Substitutions in a nanobody directed at a Bacteroidota acyl-CoA thioesterase

The nanobody covered a patch of a Bacteroidota acyl-CoA thioesterase where a short helix leads through a loop into a β-strand, flanked by other helices and the C-terminal tail. All structures and changes in binding described here were computed, not measured.

Target sequence: MIKPAREWDIPLGEFPLLSTDKLRYADTDRQGHINNALFSTFLETGRVELLQHLDLIKDSSPFSFVIASLQLDFMQQLYWPGQVHIATGISKLGRSSIHLHQALFQDQQCVARANTVIVQIENIGSKAVPFSEDRRQLLMSYQFSEI

Starting nanobody: QVQLVESGGGLVQAGGSLRLSCAVSGRTLRTGYMGWFRQAPGKEREFVATIRWSDGSTLYADSVKGRFTISRDTAKNMVFLQMNSLKIEDTALYYCAVTQSVFLTDPFREAFAAYWGQGTQVTVSS

The predicted pose of the binder on its target:
Amino acid sequence: MIKPAREWDIPLGEFPLLSTDKLRYADTDRQGHINNALFSTFLETGRVELLQHLDLIKDSSPFSFVIASLQLDFMQQLYWPGQVHIATGISKLGRSSIHLHQALFQDQQCVARANTVIVQIENIGSKAVPFSEDRRQLLMSYQFSEI
Amino acid sequence: QVQLVESGGGLVQAGGSLRLSCAVSGRTLRTGYMGWFRQAPGKEREFVATIRWSDGSTLYADSVKGRFTISRDTAKNMVFLQMNSLKIEDTALYYCAVTQSVFLTDPFREAFAAYWGQGTQVTVSS
């Protein structure tokens, strides 16, 4: 059983990958808080940057990734103006799936935590495809260190 | 638990040299960065130097470039700061910090540190 996102507490600097996004005024609610619906978009940015950095998604590839699940826990409000730090790490690497712990931080405060699962699929037929050994090796470098 | 221990601070005359050491225990580093930050009395903590663990590439603050050298010993999980041609304005509490994160566009900033040492005092006298 995967530990609920609210229950793990991983410091920002323990995440294998950090991404940064600029907060937009257009995404605020009446009180100046970033609309919670956008948190999933920030988390997606982190996943895409990981995959692009590893050269696992490109136009010529017969494979792509789809999200299979997202468990998102809201911890604190995210405030405009400023930026958000998007923390991403692989908690478990399956045969064709990547299990991720992700978090959003502002000014070192954790504002959200997520457990995310994405699956490698072939573009034609949308069938799950096991990772090659080369792809597994690339992904393993972004797993959390054992603690 | 992860622990960082700095050593090598002390009192030195202007123009002199000191070598700081930082040992990381409780974890074997494989990725990320180690770095040195400093805080003078009444000032904000500032970046000094950082080294990427995987390949040893370095970055220095402009104020110390050419005078300070950061290095690492991966077998011992240690980072060092060789400080030459010390100036009075180098007087500060020097902190070691570590992160395991890779940054695609950002340098290692204070906000990204996972763990900090307690600091070692460097005092440069005239």

Residues are numbered sequentially along each chain, not by an antibody scheme. The binder's CDR3 loop lay along the short helix and strand, with CDR1 near the tail. A script made each mutant from the best design so far, called the incumbent.

1. Think of Q100I/S101I/A114V as a predicted downgrade to binding. In the incumbent, Gln100 hydrogen-bonded to target Gly13 and Ser145, Ser101 bonded to the backbone of target Leu12, Gly13 and Phe15, and Ala114 rested against that same glycine. The mutant could not be placed reliably. Its branched hydrocarbon side chains probably suited this polar backbone poorly, though no single substitution could be blamed.

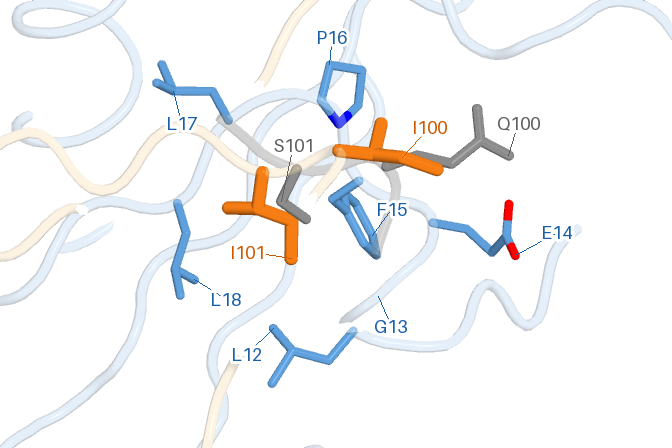
Binder substitutions S101I and Q100I, with old side chains gray and new ones orange, are shown beside target Leu12 through Leu18 in blue. Dashes in these pictures mark polar contacts in a single prediction; the discussion ignores those that don't recur across predictions.

2. R30D in the binder was expected to lower affinity for the target. Arg30, in CDR1, had only grazed target Met140, Ser141, Gln143 and Ser145, and the mutant's position was uncertain. Such faint contacts explain little, although a carboxylate may have been unwelcome near the backbone carbonyls at the end of a target helix.

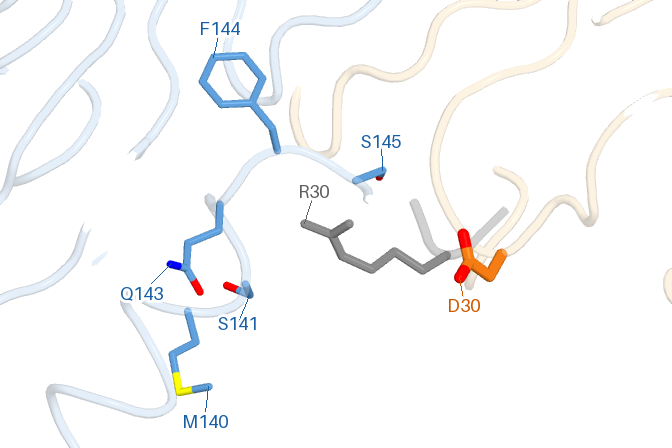
Binder substitution R30D is shown with target Met140, Ser141, Gln143 and Ser145.

3. The predicted effect of Q100M/S101K/E110Y on affinity was strongly detrimental. Binder Glu110 had no lasting contact, whereas Gln100 and Ser101 had hydrogen-bonded around target Gly13. No dependable pose emerged. Methionine lacks glutamine's amide and lysine is much longer than serine, so disruption of those bonds was a plausible cause.

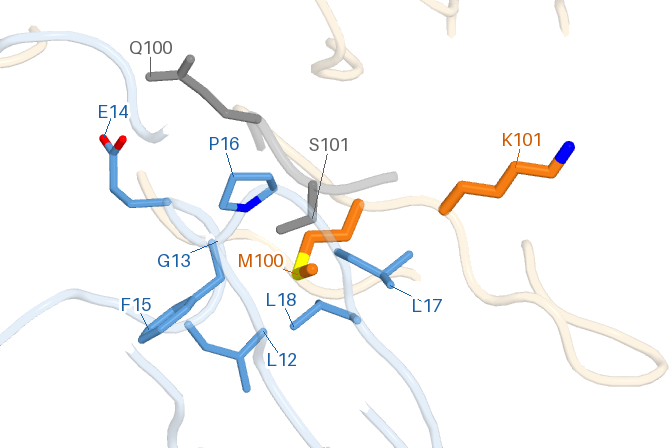
The mutant is laid onto the earlier design's pose, showing Q100M and S101K near target Leu12 through Leu18.

4. In summary, R27S/R30P/Y115F was a predicted setback. Target Glu14 had formed a salt bridge with binder Arg27 and a hydrogen bond with binder Tyr115. The substitutions removed both the charge and the tyrosine hydroxyl, while proline may have constrained CDR1. With the new contacts unresolved, these effects could not be separated.

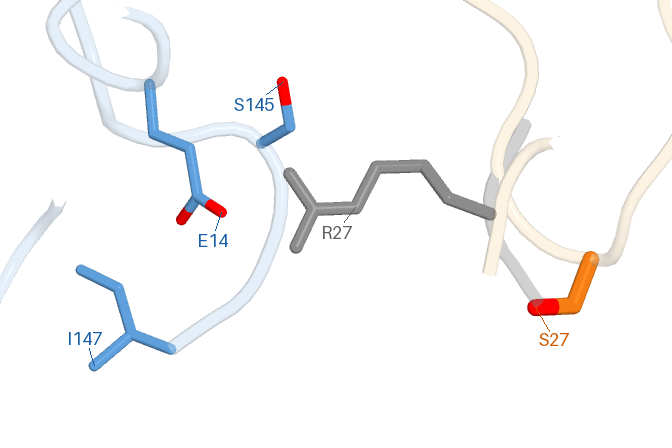
Binder substitution R27S is shown with target Glu14, Ser145 and Ile147.

5. In this model, V102K/R109L/E110A appeared to leave the binder far worse at binding the target. Binder Arg109 and Glu110 had no steady partners, but Val102 paired its backbone with target Pro16 and Leu18 and lay against target Tyr142. The mutant had no convincing placement, perhaps because lysine brought a charge into a largely nonpolar contact.

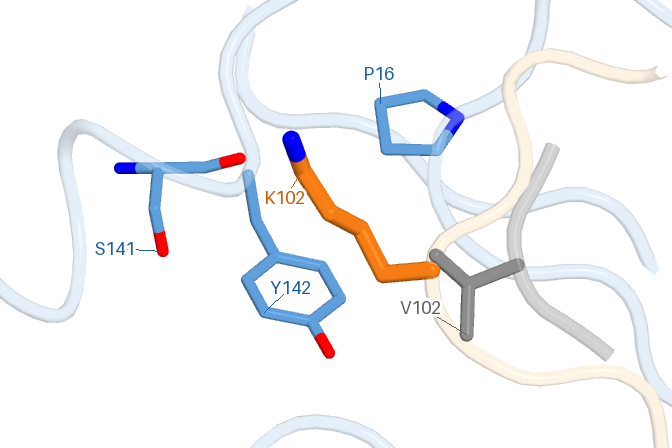
Binder substitution V102K is shown with target Pro16, Ser141 and Tyr142.

6. Think of F112V as a downgrade to modelled binding. The ring of Phe112, in CDR3, had covered target Leu12, Leu18 and His85. Although the mutant's pose was uncertain, the loss belonged to this substitution alone. Valine is also hydrophobic, but was probably too short to span the patch.

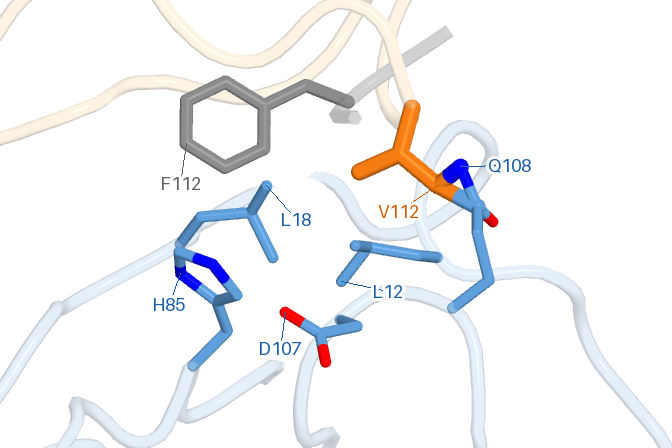
Binder substitution F112V is shown with target Leu12, Leu18 and His85.

7. F103Y/A111Y/A114G in the binder was expected to lower affinity sharply. Phe103, Ala111 and Ala114 of CDR3 had touched target Leu18, Gln108 and Gly13, respectively, and no reliable contacts could be assigned to their replacements. A hydroxyl near leucine, a bulky ring in place of a methyl group, or glycine's flexibility could each have contributed.

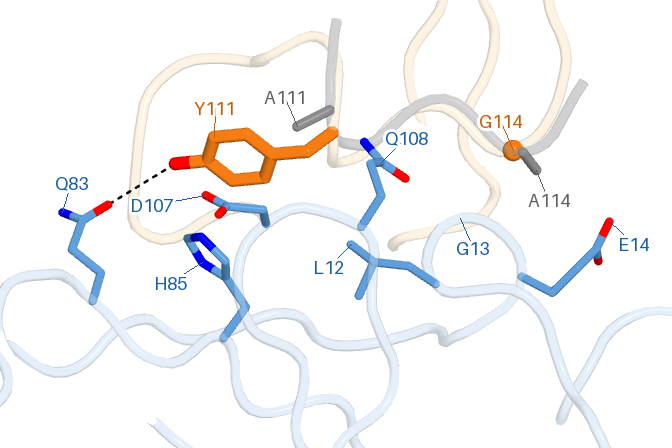
Binder substitutions A111Y and A114G are shown with target residues including Gly13, His85 and Gln108.

8. The computed effect of T99H/V102F/F112Q on affinity was severely detrimental. Binder Thr99 had bonded to the backbone of target Gly13, while Val102 and Phe112 supplied nonpolar packing. The mutant did not settle into a clear pose. Larger residues at 99 and 102 may have crowded the interface, and glutamine was probably a poor cover for target Leu12 and Leu18.

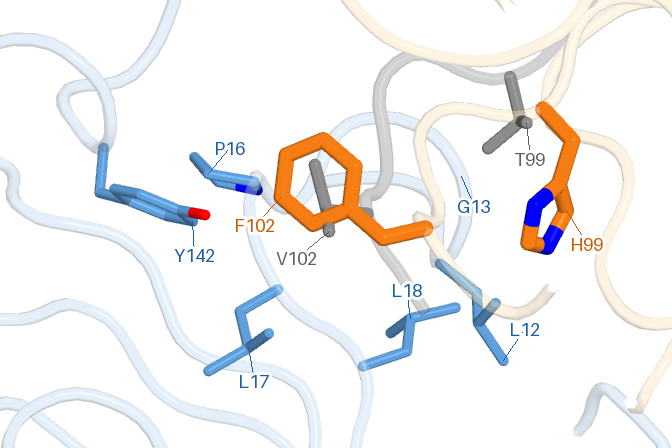
The mutant is laid onto the earlier design's pose, showing V102F and T99H near target Gly13, Pro16, Leu18 and Tyr142.

9. R30K/S101G/F103Y amounted to a large predicted setback. Lysine preserved the charge at the binder's periphery, but glycine removed the Ser101 side chain from beside the target backbone, and tyrosine added polarity to a ring that had met target Leu18. The CDR3 changes were the likelier causes, although the new arrangement remained undetermined.

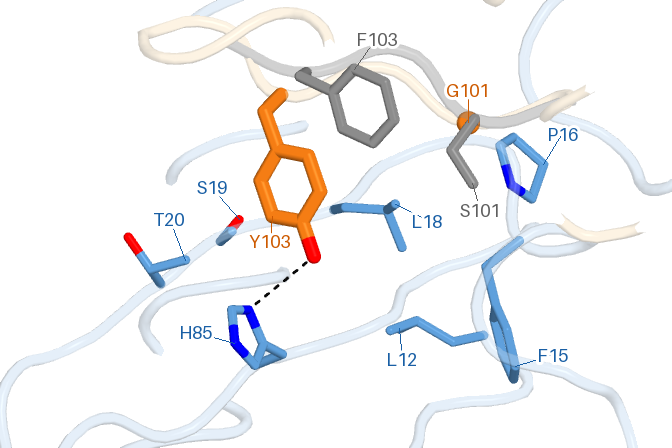
Binder substitutions S101G and F103Y are shown with target residues including Leu12, Phe15 and Leu18.

10. In this model, R27K appeared to leave the binder no better or worse at binding the target. Lys27 kept the salt bridge to target Glu14 but lacked arginine's contact with target Ser145, suggesting that either cation served and that the tail contact mattered little. The starting design remained the incumbent.

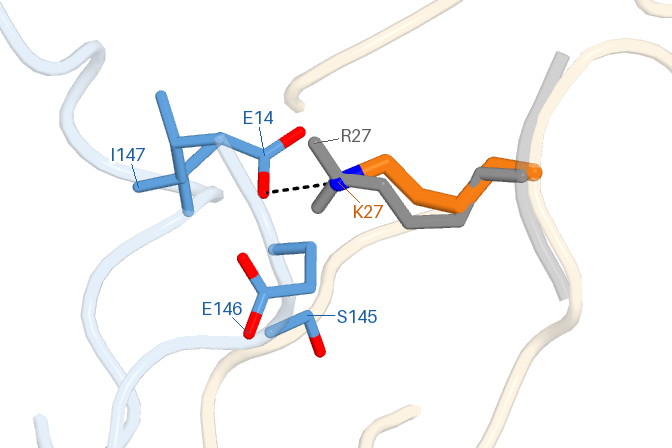
Binder substitution R27K is shown with target Glu14 and Ser145 through Ile147.

11. Think of R30Y as a predicted upgrade to binding. Where arginine had merely brushed the tail, binder Tyr30 packed against target Ser145, which binder Arg27 ceased to touch. Binder Ala111 also gained a backbone hydrogen bond to target Gln108. The flat ring may have offered the tail a steadier surface, and this mutant became the incumbent.

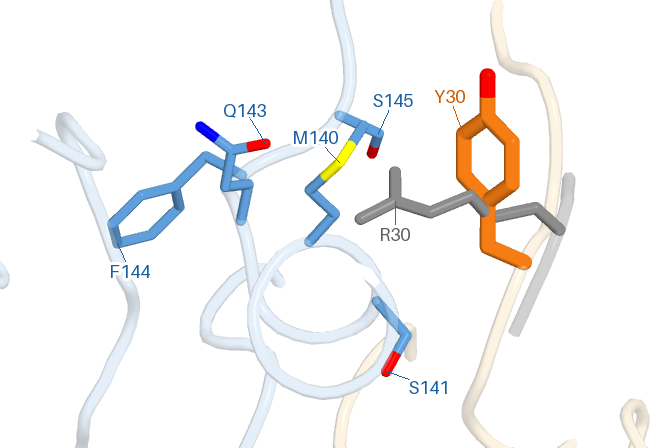
Binder substitution R30Y is shown with target Met140, Ser141, Gln143 and Ser145.

12. R27Y/Y30K/T31N in the binder was expected to raise affinity for the target. Tyr27 replaced the salt bridge to target Glu14 with a hydrogen bond and packing, giving up a bond to the backbone of target Glu146. Lys30 traded packing on target Ser145 for a bond to the backbone of target Gln143. Asn31 bonded to the backbone of target Ser141, which threonine had scarcely reached, and lay against target Tyr142. Together these gains apparently outweighed the loss of hydrogen bonds from binder Ser101 and Ala111 to target Gly13 and Gln108. All three substitutions were carried forward.

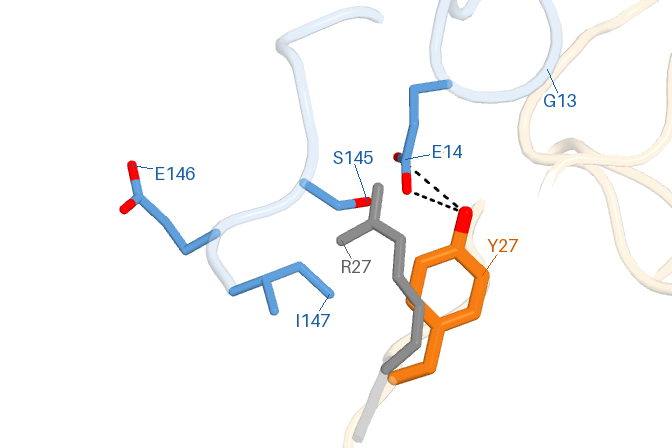
Binder substitution R27Y is shown with target Gly13, Glu14 and Ser145 through Ile147.

13. The predicted effect of Y27F/T28S/D106G on affinity was strongly detrimental. Binder Tyr27 and Asp106 had hydrogen-bonded to target Glu14 and Thr20, and Thr28 had skimmed target Ser145; none of their replacements held a contact. The binder shifted, its Phe103 gaining backbone bonds to target Pro16 and Leu18, while its Lys30, Asn31 and Gln100 lost their bonds to the target's C-terminal region. Removing polar anchors from both loops may have allowed the slip.

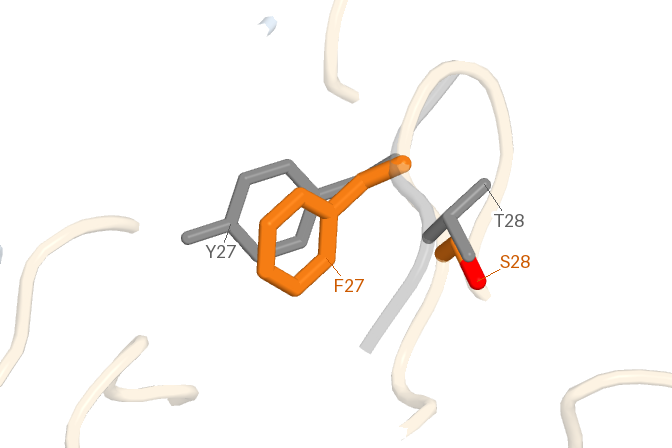
The old binder is laid onto the new pose to show Y27F and T28S, with no target residue near enough to draw.

14. In summary, Q100Y was a major predicted setback. Binder Gln100 had paired its backbone with target Gly13, packed against target Glu14 and hydrogen-bonded to target Ser145, linking helix and tail. The mutant could not be positioned with confidence. A rigid ring presumably could not reproduce the fit of the slender amide, consistent with the earlier losses involving isoleucine and methionine here.

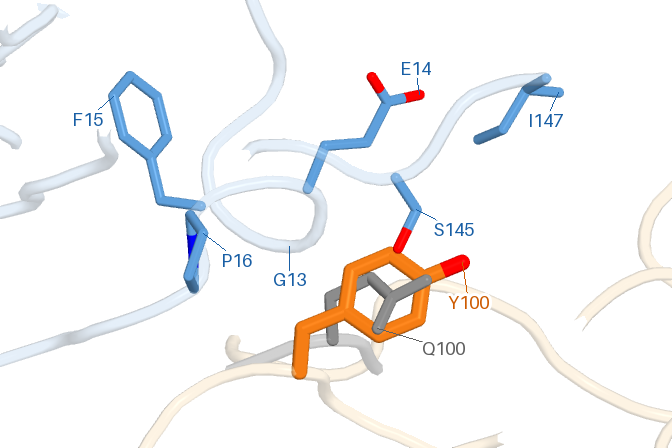
Binder substitution Q100Y is shown with target residues including Gly13, Glu14 and Ser145.

15. In this model, L104I appeared to leave the binder better at binding the target. Ile104, in CDR3, retained leucine's contacts with target Leu17, Glu49 and His53, adding packing on target Ser19 and backbone pairing with target Leu18. Binder Thr105 also gained a bond to the backbone of target Thr20. Because β-branched residues favor extended conformations, isoleucine may have helped the loop follow the strand. This mutant became the incumbent.

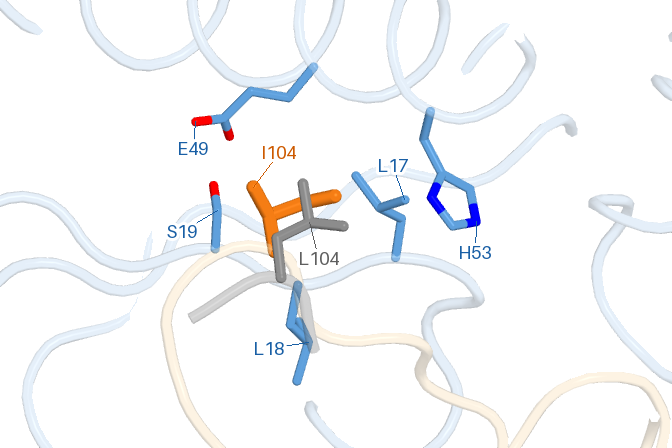
Binder substitution L104I is shown with target Leu17, Leu18, Ser19, Glu49 and His53.

16. Think of F112L as a steep downgrade to predicted binding. Binder Leu112 still touched target Leu12 and Leu18 but, unlike phenylalanine, missed target His85, and the bond from binder Thr105 to target Thr20 disappeared. Taken with F112V, this suggested that hydrophobicity alone was insufficient and that the ring's reach or flatness mattered. Phe112 was retained.

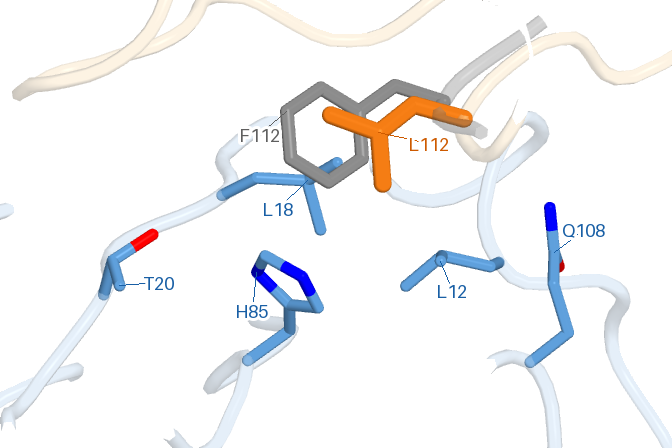
Binder substitution F112L is shown with target Leu12, Leu18, Thr20 and His85.

The best design was mutant 15, which carried R27Y/R30K/T31N/L104I relative to the start. It was predicted to bind far better than the starting nanobody, with moderate confidence in its modelled interface.

Final nanobody: QVQLVESGGGLVQAGGSLRLSCAVSGYTLKNGYMGWFRQAPGKEREFVATIRWSDGSTLYADSVKGRFTISRDTAKNMVFLQMNSLKIEDTALYYCAVTQSVFITDPFREAFAAYWGQGTQVTVSS

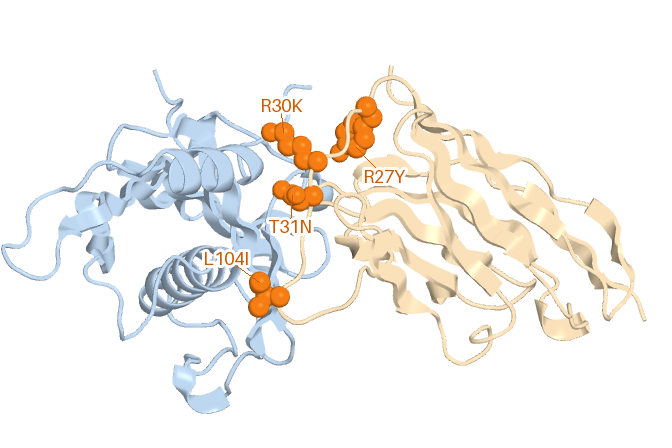
The final complex is shown with the target pale blue, the binder pale orange and side chains that differ from the start as orange spheres.

Against this target, the predictions favored a CDR3 that paired its backbone with target Gly13, Pro16 and Leu18. The clearest side-chain preferences in the binder were a slender, polar glutamine at 100, a β-branched isoleucine at 104 and an aromatic phenylalanine at 112. Combined substitutions gave weaker support to small polar residues at 99 and 101, compact valine at 102, phenylalanine at 103 and a hydrogen-bonding partner for target Thr20 at 106. In CDR1, the favored set was Tyr27, Lys30 and Asn31, which hydrogen-bonded to target Glu14 and the backbone of the C-terminal region. The predictions argued against aspartate at binder position 30, tyrosine at 100 and smaller aliphatic residues at 112. Less certainly, they also disfavored added bulk or charge at 99, 101 and 102, and removal of the polar groups that met target Glu14 and Thr20.